How does a binder grip a surface where greasy side chains lie among charged and polar ones? It has to cover the hydrophobic groups without leaving the polar ones stripped of water and short of partners. That is the problem posed by this site, formed mostly by helices and loops on the ATP-binding protein of an ABC transporter.

Target sequence: MIQTLKTDGGVKMGEMLKVKNLHVSVEGRKVLEDINFSMDYGEIAVLFGPNGAGKTTFIMTLMGFPKYKIEKGKIIFKGVDVTHMDVSERAKLGMGISFQRPPVVRGVSLKKLLNIVGNGIKEEEILQYAEKLNLISHLDRDVNDGFSGGEVKRAELLQLLMQKPELVFIDEPESGVDLENIVLIGEITNQLLGRGQRIKDPKKSAIIITHTGYILDYINADKGYILLNGKLQCRGNPRDILSEIKKNGYRRCFTCQ

Starting binder, a nanobody of 123 residues: QVQLVESGGGLVQAGGSLRLSCAASGRTSSINIMGWFRQAPGKERESVAAIDVSDGDTHYADSVKGRFTISRDNSKNTVYLQMNSLKPEDTAVYYCAAIIIHPYIAGYVDQYWGQGTQVTVSS

Computed backbone of the complex, before any changes:
């Protein structure tokens, strides 16, 4: 696997995601310019950057949401050009997403949604995960209606556990979550990504957006990136980048490689 | 896009009956759930009844159980709300809703709403 590496022009063996020269606009405004990004199977990447830098636009574009118009470039996922595929087609290939602000879905119970997303999953498995996430009492309630920030995040994780994606985009998993819930969210996210107690589970891949970095105490990320002004600027060790941001802000990002 | 048009509202005396209809048009083949909500003056919009379009499974608010029945015409993309034993407290604008749950992706749901139809129950 690792011995057949081609570095020029093509998709490399072991490369799960390749983003080439991506330009993205939202409602006519250019948000991302010339993004080049790649990641291997089983890799966890962390995306840093100030609010408004385009971090959410990046993961939403990768997921195929039509509001995020691709002006130029290509997205290759698992060797397939997905640039023009819709959200459901990309999800079927193994992409998943957790939103920063998931919608309230009136008229649909959490249990009903889990059954549809899980497609053939046994009710016993739904109940086991719901119990782990302290969501048993929420199963008969409308999705996210009246849920606290922590409950919303746990409900999204439960849905992702049913979906079982191979590449997951996670937007600020620690946002609006108290200390006790962040530990649980970290544990379950590790399980989702094949890094739980079952060592033999295949490692899954993720791109995680974080501002605070608290989630990094619970999830081992392999690479960190800084997104500034719609451009991907820096790459390095996630904890080193976070430490630099905490000490000096983003002003040093142009010297990173 | 899905468009929803309600009909059948009106004025009725307490104890009477009304039947609401909601016709769906547009990309209706993807609809998973159809349902009825209501909003009385000064109150928040609340769920009344819902039906899963694939298997016919139904849910009702406690305040309407035994009095209201949701049903679906399999051939017409239309749902109905049969409202019996109406009370003044049932007075509200009734909204039809359609829910599309996108397959294979957690958290991606589209929700569509009708314009609403007035139901007034007089004593």
């Amino acid at each position: 696997m690792i011995q057949t590496l081609k570095t020029d022009g093509g998709v490399k063996m072991g490369e799960m995601l390749k983003v080439k020269n991506l330009h993205v606009s939202v409602e006519g405004r250019k948000v991302l310019e010339d993004i080049n990004f790649s990641m291997d199977y089983g890799e966890i990447a962390v995306l840093f950057g100030p609010n408004g830098a385009g971090k959410t636009t990046f993961i939403m574009t990768l997921m195929g949401f039509p509001k995020y118009k691709i002006e130029k470039g290509k997205i290759i996922f698992k060797g397939v050009d997905v640039t023009h595929m819709d959200v459901s087609e990309r999800a079927k290939l193994g992409m998943g997403i957790s939103f920063q602000r998931p919608p309230v879905v009136r008229g649909v119970s959490l249990k009903k949604l889990l059954n549809i997303v899980g497609n053939g999953i046994k009710e016993e498995e739904i109940l086991q995960y719901a119990e782990k996430l302290n969501l048993i009492s929420h199963l008969d309630r409308d999705v996210n209606d009246g849920f606290s920030g922590g409950e919303v995040k746990r409900a999204e994780l439960l849905q992702l556990l049913m979906q079982k994606p191979e590449l997951v985009f996670i937007d600020e998993p620690e946002s609006g979550v108290d200390l006790e819930n962040i530990v649980l969210i970290g544990e379950i996210t590790n399980q989702l990504l094949g890094r739980g107690q079952r060592i033999k589970d295949p490692k899954k891949s993720a791109i995680i957006i974080t501002h605070t970095g608290y989630i990094l105490d619970y999830i081992n990320a392999d690479k960190g990136y800084i997104l500034l002004n719609g451009k991907l600027q820096c790459r390095g060790n996630p904890r080193d980048i976070l430490s630099e941001i905490k000490k000096n802000g983003y002003r040093r990002c142009f010297t990173c490689q | 896009q899905v468009q929803l048009v309600e009909s059948g509202g009106g004025l009725v005396q307490a104890g009477g009956s009304l039947r609401l209809s909601c016709a769906a048009s547009g990309r209706t083949s993807s609809i998973n759930i159809m349902g009825w909500f209501r909003q009385a003056p000064g109150k928040e919009r609340e769920s009344v009844a819902a039906i899963d379009v694939s298997d016919g499974d139904t849910h009702y608010a406690d305040s309407v159980k035994g009095r209201f029945t949701i049903s679906r015409d399999n051939s017409k993309n239309t749902v109905y709300l049969q409202m019996n034993s109406l009370k003044p407290e049932d007075t509200a604008v009734y909204y039809c809703a359609a829910i599309i749950i996108h397959p294979y992706i957690a958290g991606y749901v589209d929700q569509y709403w009708g314009q609403g139809t007035q139901v007034t129950v007089s004593s």

Nothing here has been measured: structures and outcomes alike are computed predictions. Numbering runs sequentially along each chain, without an antibody scheme. Each variant is compared with the reference, the best design so far.

## Variant 1: I101F

Is the I101F variant worth synthesizing if the goal is tighter binding?

Prediction: No, it is expected to bind worse. In the reference, I101 of the binder's CDR3 loop rests against target helix residues L113 and I116. The variant cannot be placed reliably, so it is only an inference that a larger, flat ring fits this patch poorly.

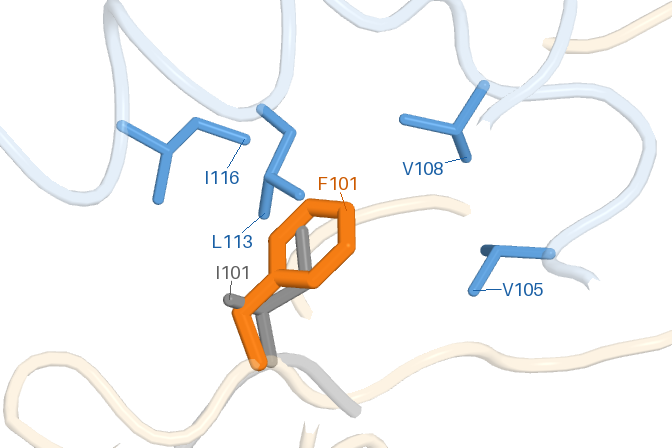
I101F beside target V105, V108, L113 and I116, with the old side chain gray, the new one orange and target residues blue. Each close-up shows one of several predicted models, with close polar atoms joined by dashes; the text follows the consensus of the predictions, so the two can differ.

## Variant 2: I105Y

If I105Y were made, would the result be a stronger or weaker binder?

Prediction: Weaker, as modelled. CDR3 residue I105 meets hydrophobic M63 and V87 on the target. No trustworthy complex emerges with tyrosine, whose length and hydroxyl may be hard to accommodate there.

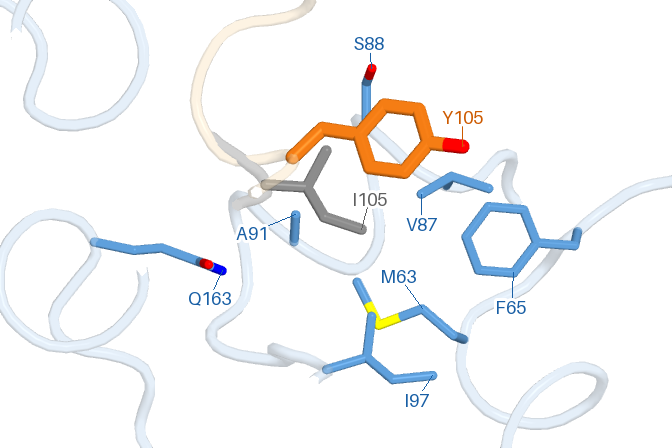
I105Y with target M63, F65, V87 and A91.

## Variant 3: A106D

How would binding shift if the binder took on A106D?

Prediction: It is expected to weaken. A106 in CDR3 touches target Q159 and L160, while its backbone hydrogen-bonds to target Q163. The variant's geometry is uncertain, but burying a charge in place of a methyl group is plausibly costly.

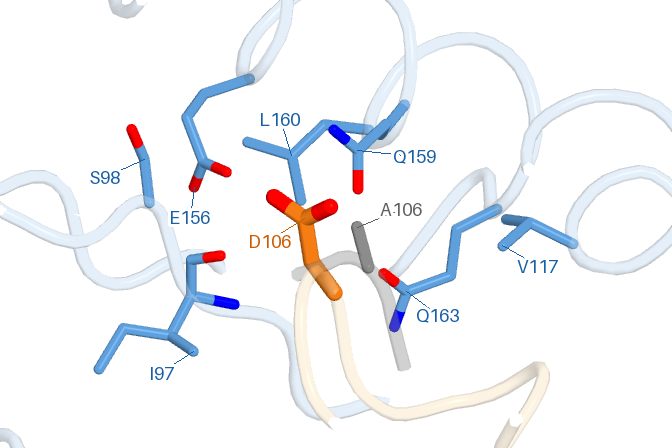
A106D with target E156, Q159, L160 and Q163.

## Variant 4: Q111E

Does Q111E improve or worsen binding?

Prediction: Neither; the computed effect looks neutral, and the reference stands. CDR3 residue Q111 hydrogen-bonds to the backbone of target V104 and lies against target V105. Glutamate has a similar shape but a negative charge. Without a dependable structure, contacts cannot explain why it is tolerated.

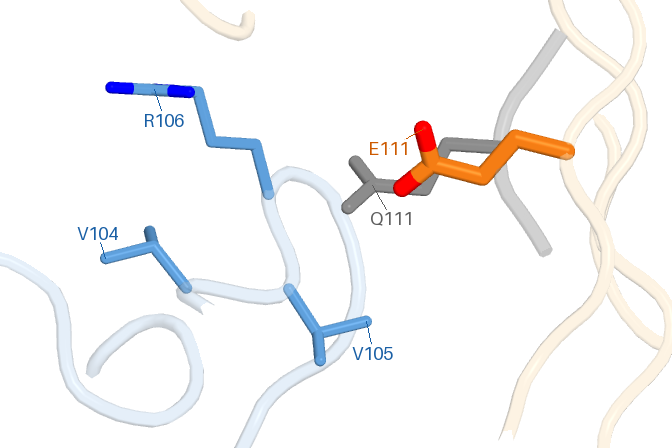
Q111E with target V104, V105 and R106.

## Variant 5: D52W

Is D52W worth making for tighter binding?

Prediction: No, predicted binding is worse. D52 in CDR2 forms a salt bridge with target K112. The tryptophan's placement is unresolved, but a neutral ring cannot preserve that charge pair, which probably contributes to the loss.

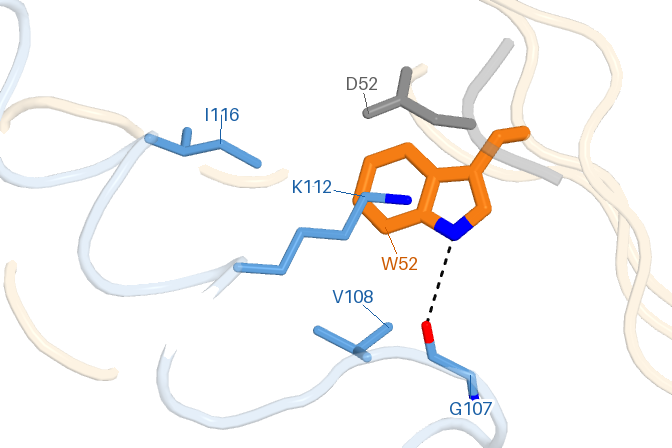
D52W with target V108, K112 and I116.

## Variant 6: Q111R

Would Q111R give a stronger or weaker binder?

Prediction: A weaker one is expected. Whether the binder keeps its contacts with target V104 and V105 is unclear, since no reliable arrangement is found. A long, positive side chain may be unwelcome near target R106.

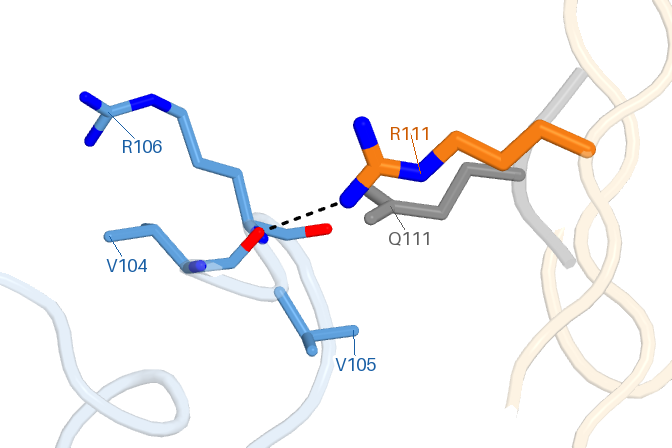
Q111R with target V104, V105 and R106.

## Variant 7: I101N

How would binding respond to I101N?

Prediction: It is predicted to weaken. A polar amide replaces the hydrocarbon that meets target L113 and I116, and the resulting complex is poorly defined. Together with I101F, this suggests that the position needs both hydrophobicity and a suitable shape.

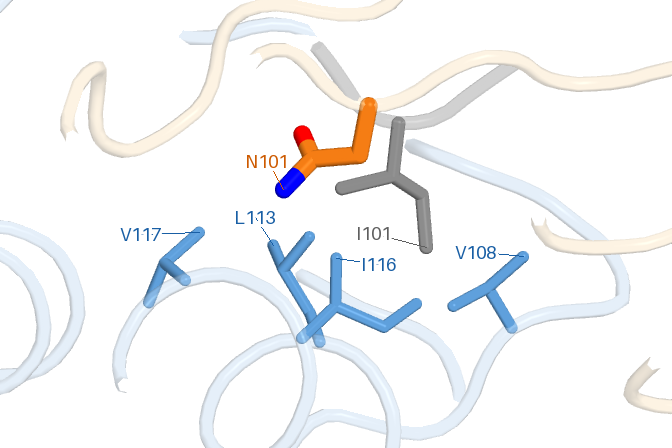
I101N with target V108, L113, I116 and V117.

## Variant 8: D57W

Can you tell whether D57W improves or worsens binding?

Prediction: It improves modelled binding, and this variant becomes the reference. D57 in CDR2 only grazes target K112, whereas tryptophan lies against it. An indole can cover lysine's hydrocarbon stem and interact favorably with its charge, a plausible source of the gain.

Elsewhere, binder D52 adds packing against target K112, binder H102 hydrogen-bonds to target S88, and binder I105 reaches target A91.

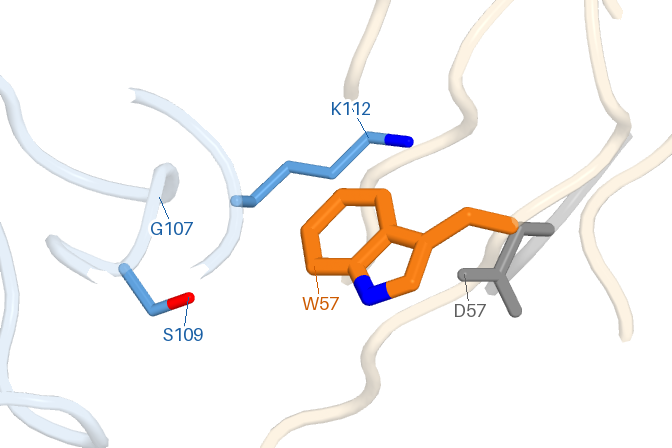
D57W with target G107, S109 and K112.

## Variant 9: Y108W

If tighter binding is the goal, does Y108W merit synthesis?

Prediction: Probably not; computed binding looks unchanged, so tyrosine stays. Y108 in CDR3 contacts target F65, V87 and F99, and tryptophan keeps the latter two. Binder I105 trades target A91 for I97, and binder H102 loses its bond to target S88. Either aromatic ring seems adequate for this hydrophobic patch.

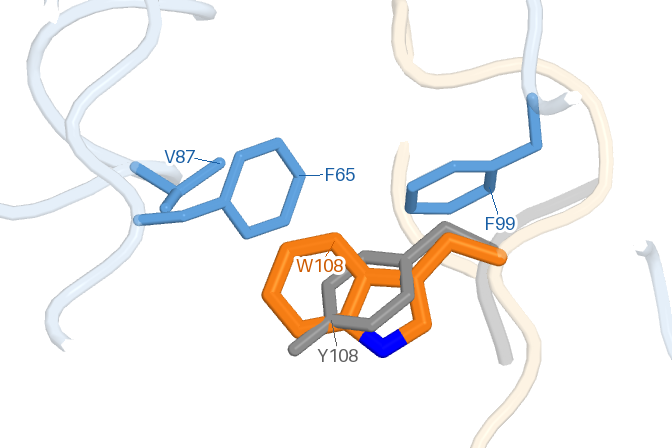
Y108W with target F65, V87 and F99.

## Variant 10: Q111Y

With Q111Y, would you call the binder stronger or weaker?

Prediction: Stronger, as computed, so Q111Y joins D57W in the reference. By now the glutamine only brushes target V104 and V105. Tyrosine hydrogen-bonds to the backbone of target R106, perhaps because its rigid ring holds a polar group farther out.

Binder I105 also gains target F65, while binder H102 loses its bond to target S88 and binder A106 leaves target L160.

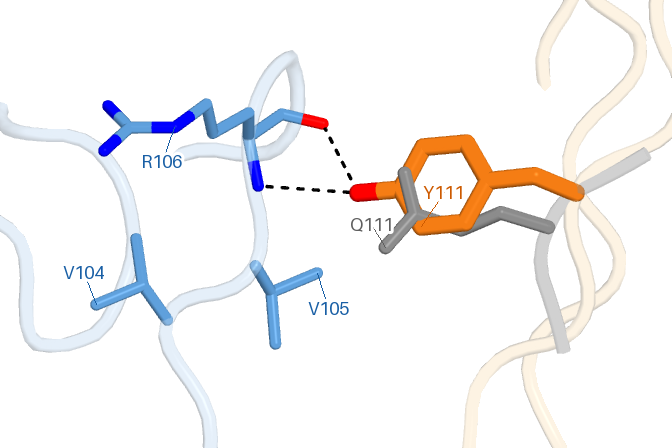
Q111Y with target V104, V105 and R106.

## Variant 11: Y104S

How would Y104S shift binding?

Prediction: No real shift is expected, and the reference is kept. Tyrosine and serine both contact target A91 from this CDR3 position, and binder H102 regains its hydrogen bond to target S88. The ring appears dispensable, although the regained bond could mask a cost.

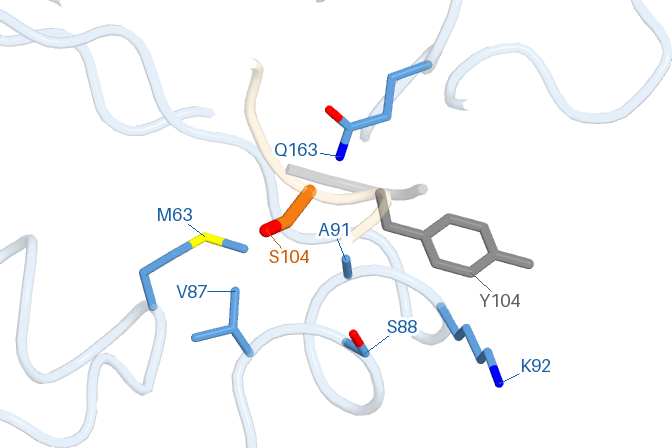
Y104S with target S88, A91, K92 and Q163.

## Variant 12: G107Y

Can you tell whether G107Y improves or worsens binding to the target?

Prediction: It improves predicted binding greatly and is carried into the reference. G107 in CDR3 offers only a backbone hydrogen bond to target Q159. Tyrosine exchanges that for packing against target F99, P102, P103, L113, V143, E156 and Q159. It apparently fills a pocket that glycine leaves empty, with a largely hydrophobic, partly polar lining that suits a hydroxyl-bearing ring.

The binder's own P103 gains a backbone hydrogen bond to target S88, while binder I105 loses target F65.

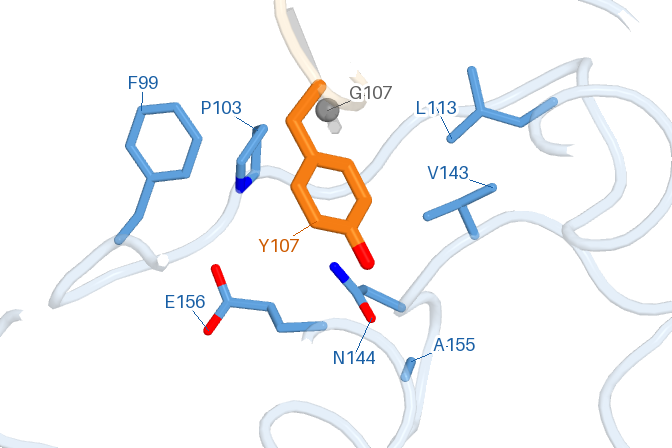
G107Y with target F99, P103, L113, V143 and E156.

## Variant 13: Y111Q

Is Y111Q worth synthesizing for a tighter binder?

Prediction: No, it is expected to bind worse. Restoring glutamine gives up the hydrogen bond to the target's R106 backbone for glancing contact with V104 and V105. Binder H59 also loses its hydrogen bond to target D142, though binder I33 gains target K112. Y111 therefore seems to remain useful alongside Y107, and it stays.

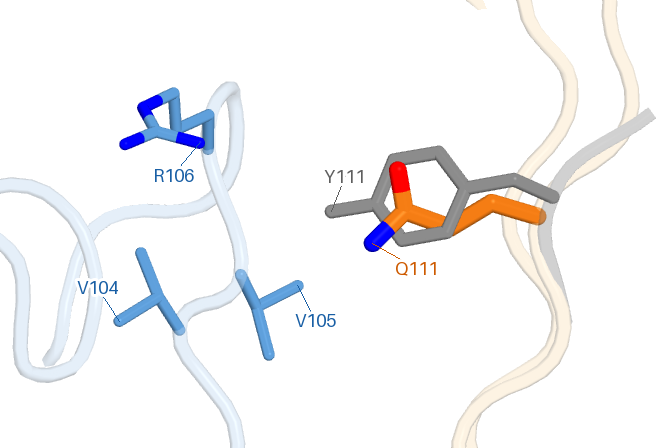
Y111Q with target V104, V105 and R106.

## Variant 14: Y108I

Would the Y108I variant be a stronger or weaker binder?

Prediction: Weaker, as modelled, so it is set aside. Isoleucine keeps target F65 but loses V87. Binder P103 parts from target S88, and contact with target L113 passes from binder Y107 to A106. Since tryptophan keeps target V87 and is tolerated, an aromatic ring's reach may help seat this loop.

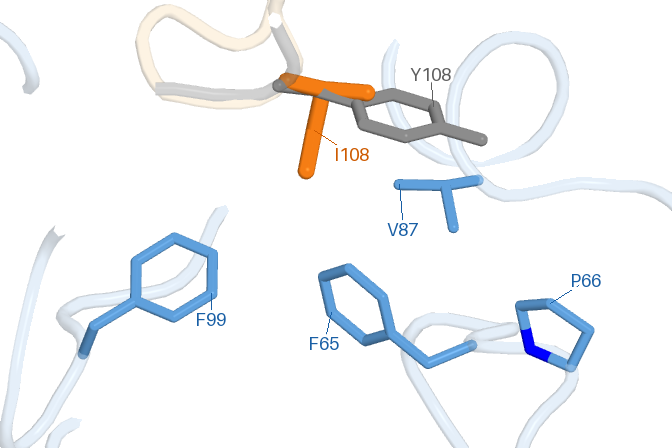
Y108I with target F65, P66, V87 and F99.

## Variant 15: D52Y

How would binding change if the binder took on D52Y?

Prediction: It is expected to weaken sharply, and the reference stands. Tyrosine touches target K112 and I116 but forfeits the salt bridge, and binder P103 loses its hold on target S88. As with D52W, the likely cause is the missing negative charge, although both mutations also add bulk.

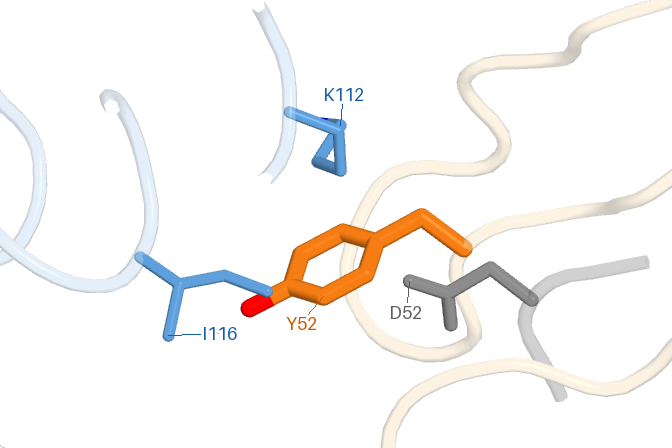
D52Y with target K112 and I116.

## What the target wants

The best design is D57W/G107Y/Q111Y, predicted to bind far better than the starting nanobody, with a confidently modelled interface.

Its sequence: QVQLVESGGGLVQAGGSLRLSCAASGRTSSINIMGWFRQAPGKERESVAAIDVSDGWTHYADSVKGRFTISRDNSKNTVYLQMNSLKPEDTAVYYCAAIIIHPYIAYYVDYYWGQGTQVTVSS

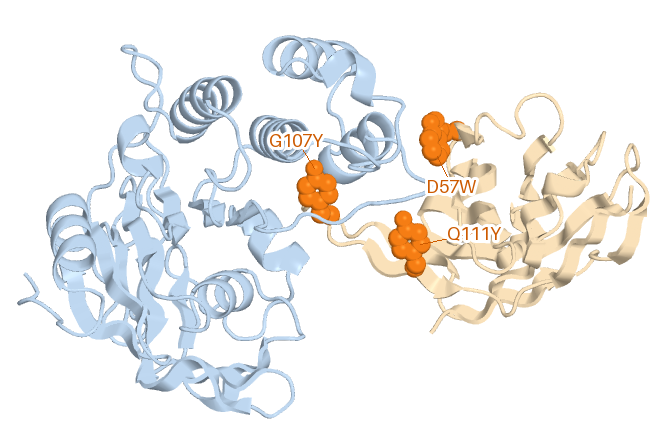
The final complex, with the target pale blue, the binder pale orange and the D57W/G107Y/Q111Y side chains as orange spheres.

The predictions favor a CDR3 that covers the target's hydrophobic surfaces with well-matched shapes. Tyrosine at binder position 107 gives the largest gain. Around it, they favor isoleucine at 101 and 105, alanine over aspartate at 106, an aromatic ring at 108, and tyrosine at 111 to reach the target backbone. Position 104 accepts serine as readily as tyrosine.

In CDR2, they favor surrounding target K112 with both charge and packing: binder D52 and D55 form salt bridges while W57 lies against the lysine. Replacing aspartate with tryptophan thus helps at 57, where little contact is sacrificed, and hurts at 52. The binder changes to avoid, on these predictions, are aromatics at 52, phenylalanine or asparagine at 101, tyrosine at 105, aspartate at 106, isoleucine at 108 and arginine at 111.